Client: The target is phenylalanyl-tRNA synthetase subunit alpha from Flavobacteriaceae.

Target sequence: MKKDIEIPKSEGVYIAIVLEYNTEFEFDDWNAYLINDLDTDLEMVFVVTEGYDADRRTSKIRHAMPIVPKKSYAKVELMMEDVFTLNNKFSVSYFAESKLYDKKYIFRQNTINKKALRDIPHMESKGILMK

Starting minibinder: HLSPDEERALDIIDLGIRIAREEGDEEEREKVEEFAEKAEENPGRDYKDLIREFVDILEEFEGEMYKLQIMFLKKLL

In silico complex, binder last:
Amino acid sequence: MKKDIEIPKSEGVYIAIVLEYNTEFEFDDWNAYLINDLDTDLEMVFVVTEGYDADRRTSKIRHAMPIVPKKSYAKVELMMEDVFTLNNKFSVSYFAESKLYDKKYIFRQNTINKKALRDIPHMESKGILMK
Amino acid sequence: HLSPDEERALDIIDLGIRIAREEGDEEEREKVEEFAEKAEENPGRDYKDLIREFVDILEEFEGEMYKLQIMFLKKLL
């Protein structure tokens, strides 16, 4: 059952931390999104999130999505600002065109802030993008 | 050598084994390790039989990641 693992060449799938206005409560929220910039659907998508620094680790949070359509996005989780002082790791796996891909995205501590906002593919709101 | 369906099935099973090893409780790890050892001892087995056995194991586990794996594996039967 085990086979030699090729290092996955992951292109076109990103994580973004997006600043969004919450109209219900009239304040801004930060939300993590998985961005599918490919022209094919992602299937069996898993995202495991964890925060850490030299002294601390949060619990891992697990997300599963059956499909993320081509040229689209899916919300992973709300991000509370108190985790921005940690390194925030997103361990992502998915199938694209029947091949398994696995990639880790790390937002270094103190790099998520309003001064770093930029345009995010397929979204109207701005955020911090990790390719 | 491997058909696309067989390769996909083995990839899903291998991912499920990794999840149980890293995140499972003692019982989940023991069941998955027993399955993995048995499968390695019999490398010529029909992959659909591997699917059926692994799905039977996963159905006893809790978690959305396991449920999603079951769904995708069953599509390959």

Consultant: All structures and binding effects here are model predictions, not experimental findings.

Client: Is the effect of the binder mutations R8→L/L15→F on affinity positive, negative, or null?

Consultant: Strongly negative, by prediction. In the starting design, our parent, both residues sit in helix 1: R8 forms a salt bridge with target E43 and touches F95, while L15 rests against target F46. The mutant cannot be placed reliably on the target. The lost charge or the bulkier ring could be responsible.

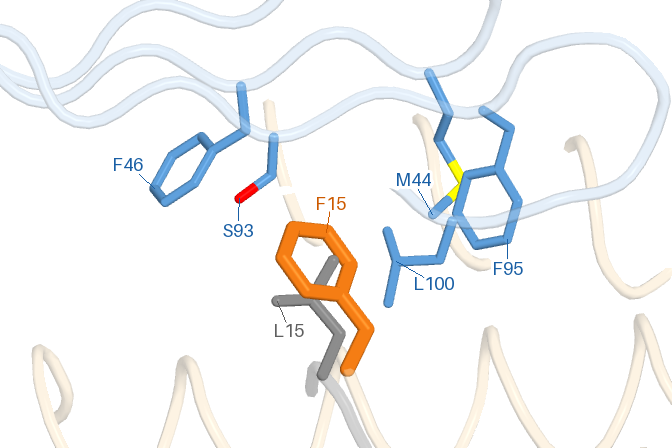
L15→F near target M44, F46, S93, F95 and L100, with the old side chain gray, the new one orange and target residues blue. Each close-up shows one of several predicted models, with close polar atoms joined by dashes; some don't hold up in repeat predictions, and the text doesn't count them.

Client: Is the I13→F/R21→W mutant predicted to bind more strongly?

Consultant: No, it appears to bind more weakly. In helix 1, F13 touches target M1 as isoleucine does. Binder R21 only grazes target K2, and W21 finds no lasting partner. The aromatic rings thus reach nothing new, and binder L10 loses its contact with M1.

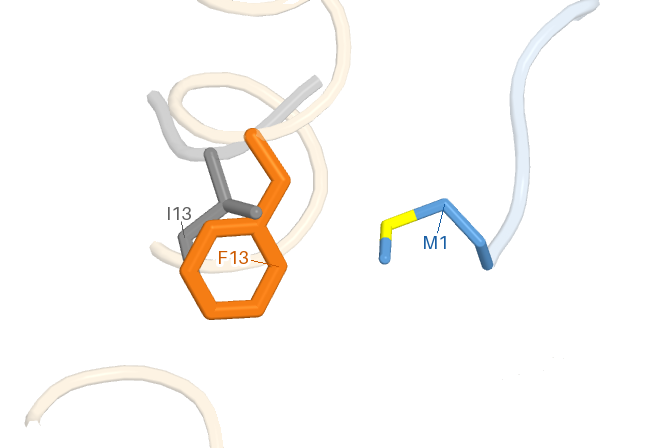
I13→F beside target M1.

Client: Does L15→H give the target a stronger partner than the parent?

Consultant: No, a predicted equivalent, so the parent stays. Histidine keeps the contact with target F46, reaches L100 and hydrogen-bonds to S93. Meanwhile, binder L10 and I13 both lose touch with target M1, which may offset those gains.

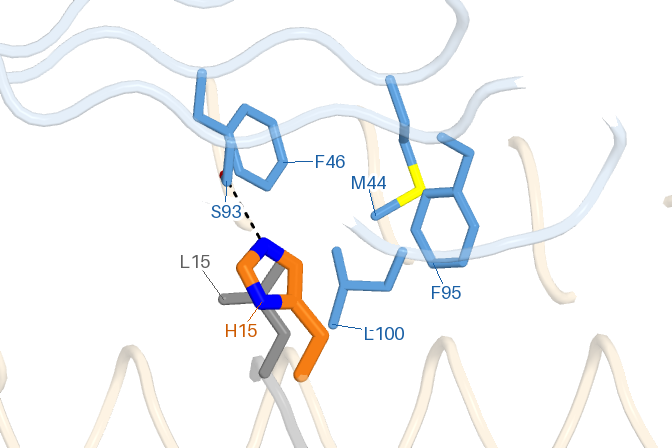
L15→H among target M44, F46, S93, F95 and L100.

Client: What is the effect of E23→R/E64→I on affinity?

Consultant: A large predicted loss. In the parent, E23 in helix 1 forms salt bridges with target K60 and R62, while E64 in helix 4 just brushes target A64. The mutant has no dependable bound arrangement. Placing arginine beside those positive side chains plausibly causes repulsion, though E64→I may contribute too.

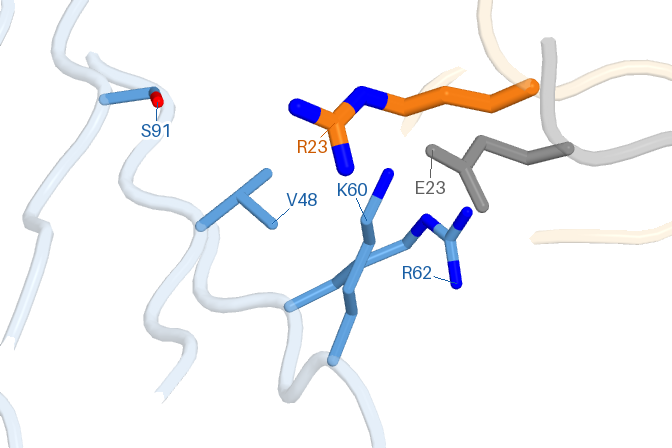
E23→R with target V48, K60, R62 and S91.

Client: Is F35→S expected to tighten binding?

Consultant: No, it appears to bind far more weakly. Binder F35, in helix 2, lies against target M1, and with serine the position of the binder becomes uncertain. A small polar group cannot replace the ring's nonpolar surface. The ring might also support the binder's own fold, although the contacts do not establish that.

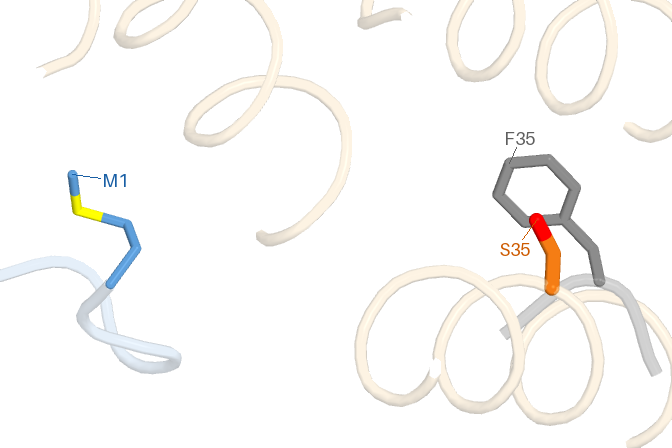
F35→S beside target M1.

Client: Would E7→D/L10→V make a stronger partner?

Consultant: No, an equivalent one in the model, and it is not kept. In helix 1, D7 gains a salt bridge to target K3 where E7 has no regular partner, and V10 touches target M1 as leucine does. Binder I13 loses M1, however, and the new charge pair brings no evident net benefit.

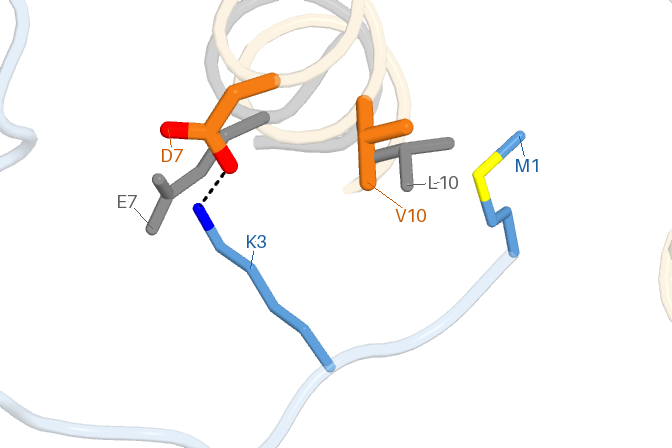
E7→D/L10→V with target M1 and K3.

Client: Is L68→V positive, negative, or null for affinity?

Consultant: Positive, as predicted affinity goes, and this mutant becomes the parent. In helix 4, leucine lies against target M44, F46, A64, M65 and P66, and valine keeps all but M65. Binder E64 and M65 now also meet target A64, and binder M71 meets target P66. The shorter side chain may let the helix settle closer to this nonpolar patch.

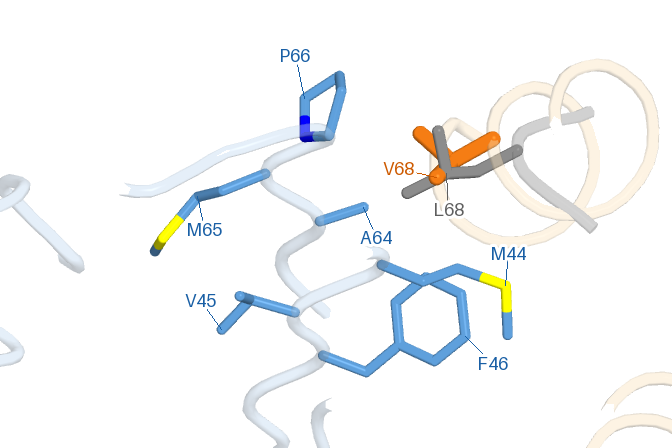
L68→V among target M44, V45, F46, A64, M65 and P66.

Client: On this parent, is L15→H predicted to bind more strongly?

Consultant: Yes, it appears to, and H15 is carried forward with V68. Leucine here touches target F46 and L100. Histidine keeps both, adds F95 and hydrogen-bonds to S93, so its ring offers both packing surface and a polar partner for the hydroxyl. The same mutation is neutral in the starting design, where it costs contacts with target M1. No such loss occurs here, which may explain the difference.

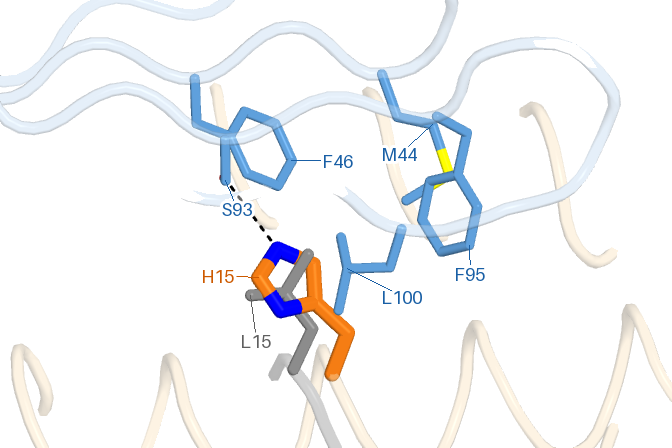
L15→H with target M44, F46, S93, F95 and L100.

Client: Does L10→Y/Q69→L give the target a stronger partner?

Consultant: Yes, a stronger one by prediction, and both mutations join the parent. Y10 in helix 1 reaches target M1, which L10 no longer touches consistently. In helix 4, Q69 contacts target M44 and F46, whereas L69 contacts only F46. Binder I12 also loses target F95. Leucine may suit the aromatic ring better than a polar amide does, but this mutant alone cannot divide the credit.

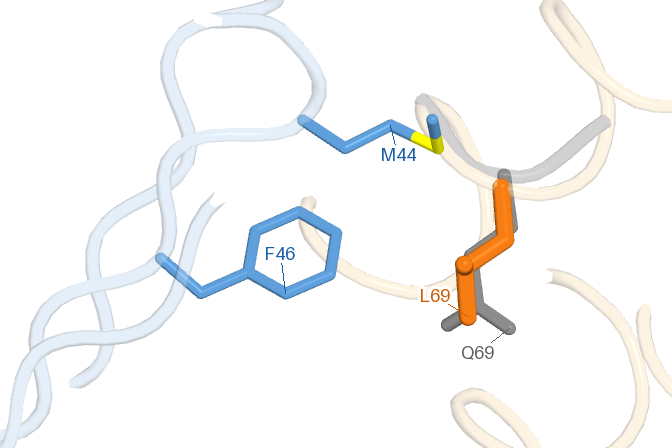
Q69→L beside target M44 and F46.

Client: Which way does F72→V move affinity, if at all?

Consultant: Down, in the prediction. Binder F72, in helix 4, spans target E43, M44 and P66, while valine reaches only M44. Binder L69 picks up target M44, and binder I13 loses target M1. Shortening helps at position 68, but this position seems to need the reach of a ring.

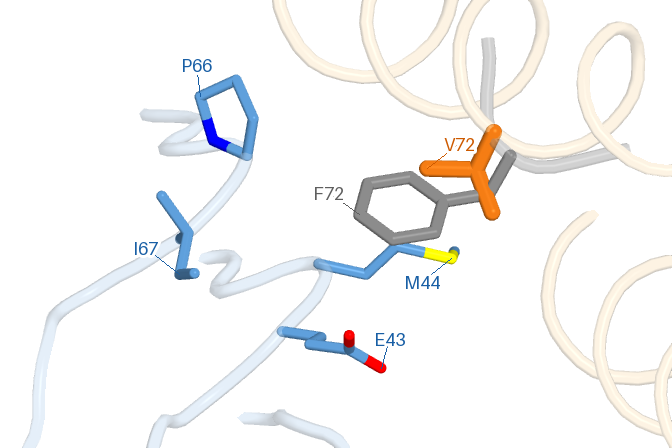
F72→V with target E43, M44, P66 and I67.

Client: Should the R18→K mutant bind more strongly?

Consultant: No, its predicted binding is comparable, so R18 stays. This helix 1 arginine only skims target I7 and L100, while lysine forms a salt bridge with target D102. The attraction may do little more than repay the cost of taking water away from the charges.

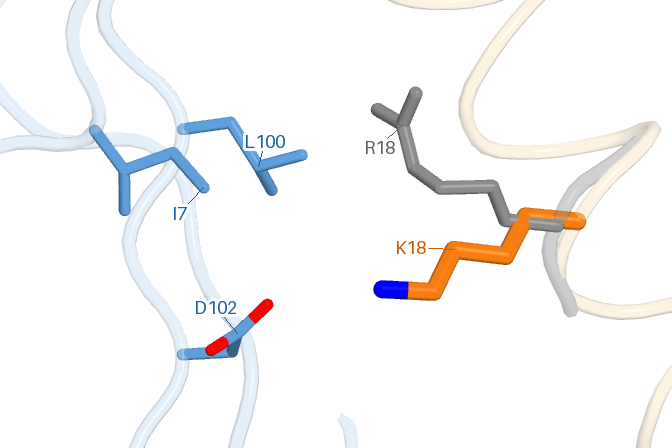
R18→K near target I7, L100 and D102.

Client: Is D14→V/E23→P a stronger partner than the parent?

Consultant: No, it is modelled as a much weaker one. In the parent, D14 touches target M1, while E23 lies against target V48 and R62, pairs with the charges of K60 and R62, and has a backbone hydrogen bond with R62. Neither replacement holds a contact. Binder I13 also loses M1, though R18 gains a salt bridge to target D102. Proline removes the charge and may distort helix 1, but valine's share is unknown.

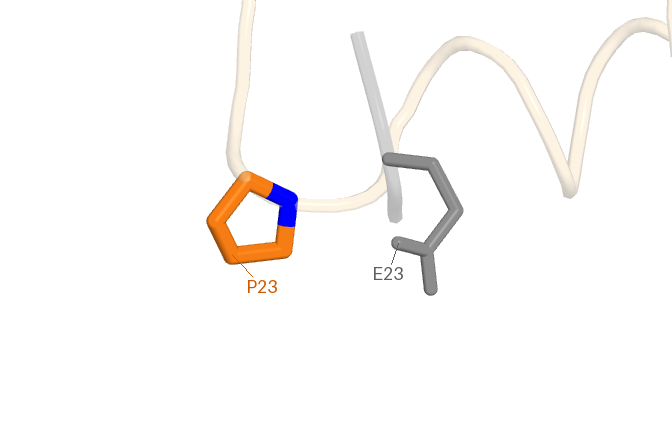
E23→P, with the old binder laid onto the new pose and no target residue close enough to be drawn.

Client: Is the effect of M65→G/L69→V positive, negative, or null?

Consultant: Strongly negative for computed affinity. Both parent residues in helix 4 cover target F46, and binder M65 also meets target R62. Glycine merely grazes target F46 and A64, and valine has no stable contact. Binder H15 loses target F46 and its hydrogen bond to S93, and binder I13 loses target M1, although binder E23 now touches F46. Removing this much nonpolar bulk seems to unsettle helix 1 as well.

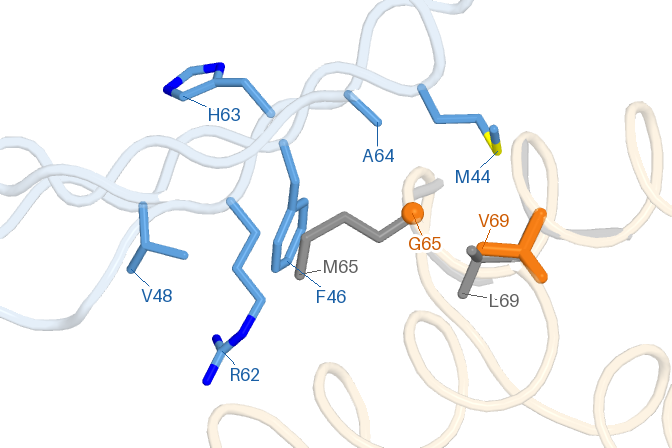
M65→G/L69→V with target M44, F46, V48, R62, H63 and A64.

Client: Is H15→P/M71→W predicted to bind more strongly?

Consultant: No, it appears far weaker. The parent's H15 contacts target F46, F95, L100 and S93, and its M71, in helix 4, rests on target P66. The mutant yields no trustworthy complex to compare. Proline would remove the hydrogen bond to S93 and probably disrupt helix 1, though the bulky tryptophan could also interfere.

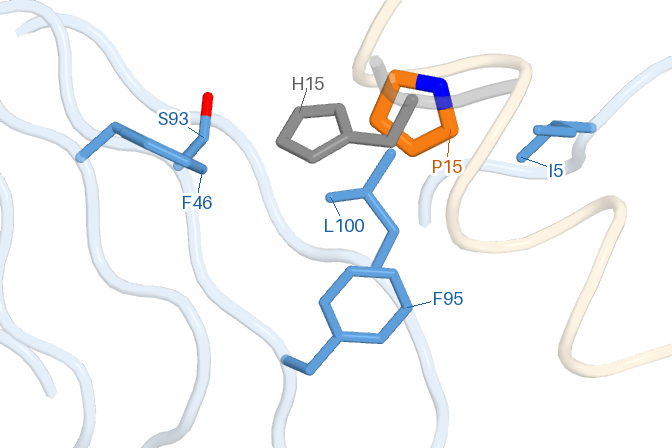
H15→P near target I5, F46, S93, F95 and L100.

Client: Does F72→Y give the target a stronger partner?

Consultant: No, an equivalent one is predicted, and the parent keeps F72. Tyrosine covers the same target residues, E43, M44 and P66, and adds a hydrogen bond to the backbone of P66. Taken with the loss from valine, this suggests that the ring matters and the hydroxyl adds little.

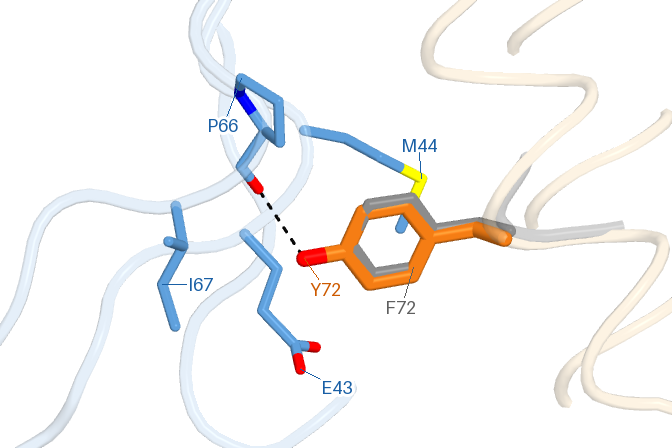
F72→Y with target E43, M44, P66 and I67.

Client: What does Y10→L do to affinity?

Consultant: The predicted effect is about null, so Y10 stays. Either side chain lies against target M1. Since this restores the original leucine while keeping L69, the earlier gain from L10→Y/Q69→L probably comes mainly from Q69→L.

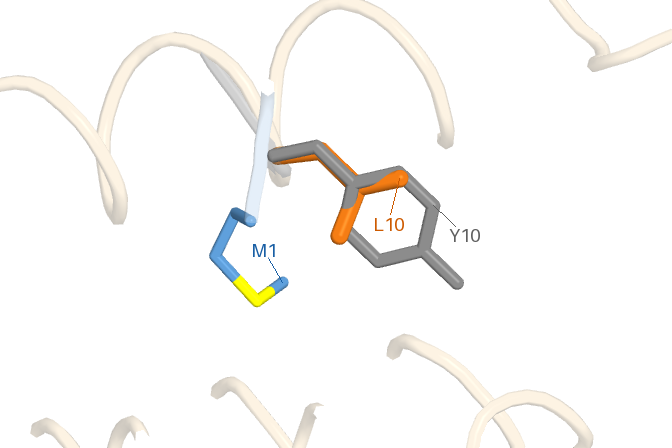
Y10→L beside target M1.

Client: Is the E64→D mutant expected to bind more strongly?

Consultant: No, it appears comparable, and the parent is unchanged. Both acidic side chains make only glancing contact with target A64 from helix 4, so shortening this one probably has little to disturb.

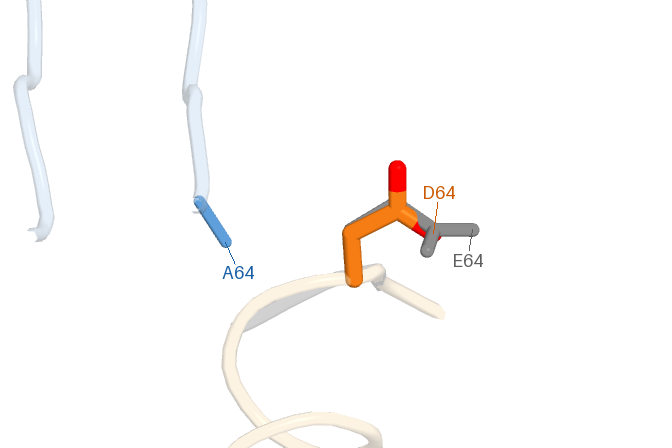
E64→D beside target A64.

Client: Which design is best overall?

Consultant: The one carrying L10→Y/L15→H/L68→V/Q69→L. It is predicted to bind far better than the starting design, and its interface is modelled with confidence.

Final sequence: HLSPDEERAYDIIDHGIRIAREEGDEEEREKVEEFAEKAEENPGRDYKDLIREFVDILEEFEGEMYKVLIMFLKKLL

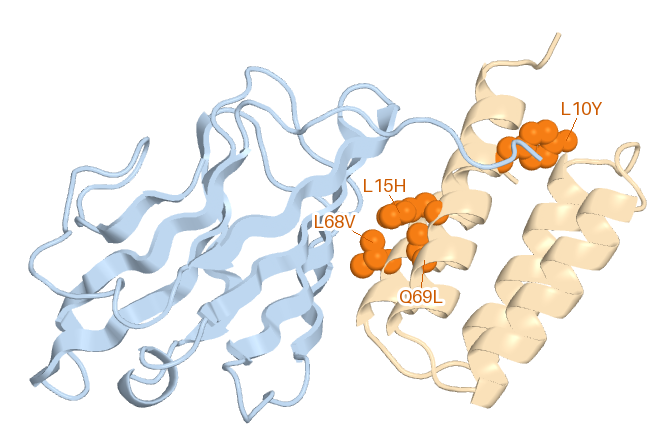
The whole final complex, with the target pale blue, the binder pale orange and the side chains that differ from the start as orange spheres.

Client: What does this target want from a binder?

Consultant: The predictions favor well-fitted nonpolar side chains over target M44, F46 and P66. Binder helix 4 supplies them with methionine at 65, valine in preference to leucine at 68, leucine at 69, methionine at 71 and an aromatic ring, phenylalanine or tyrosine, at 72. Binder I12 and I19 add cover from helix 1.

Around that patch, they favor matched polar groups. With V68 present, histidine at 15 suits target S93 and the surrounding F46, F95 and L100. The best design also keeps an acid at 23 facing target K60 and R62, and arginine at 8 facing target E43, though neither position is mutated alone. Position 10 accepts leucine or tyrosine against target M1, and added salt bridges to target K3 or D102 bring no clear predicted gain.

The predictions argue against serine at 35 and valine at 72. On the less certain evidence of paired mutations, they also disfavor proline in helix 1, losing the charge at 8 or 23, adding aromatic bulk at 13 and 21, and shrinking 65 and 69 together.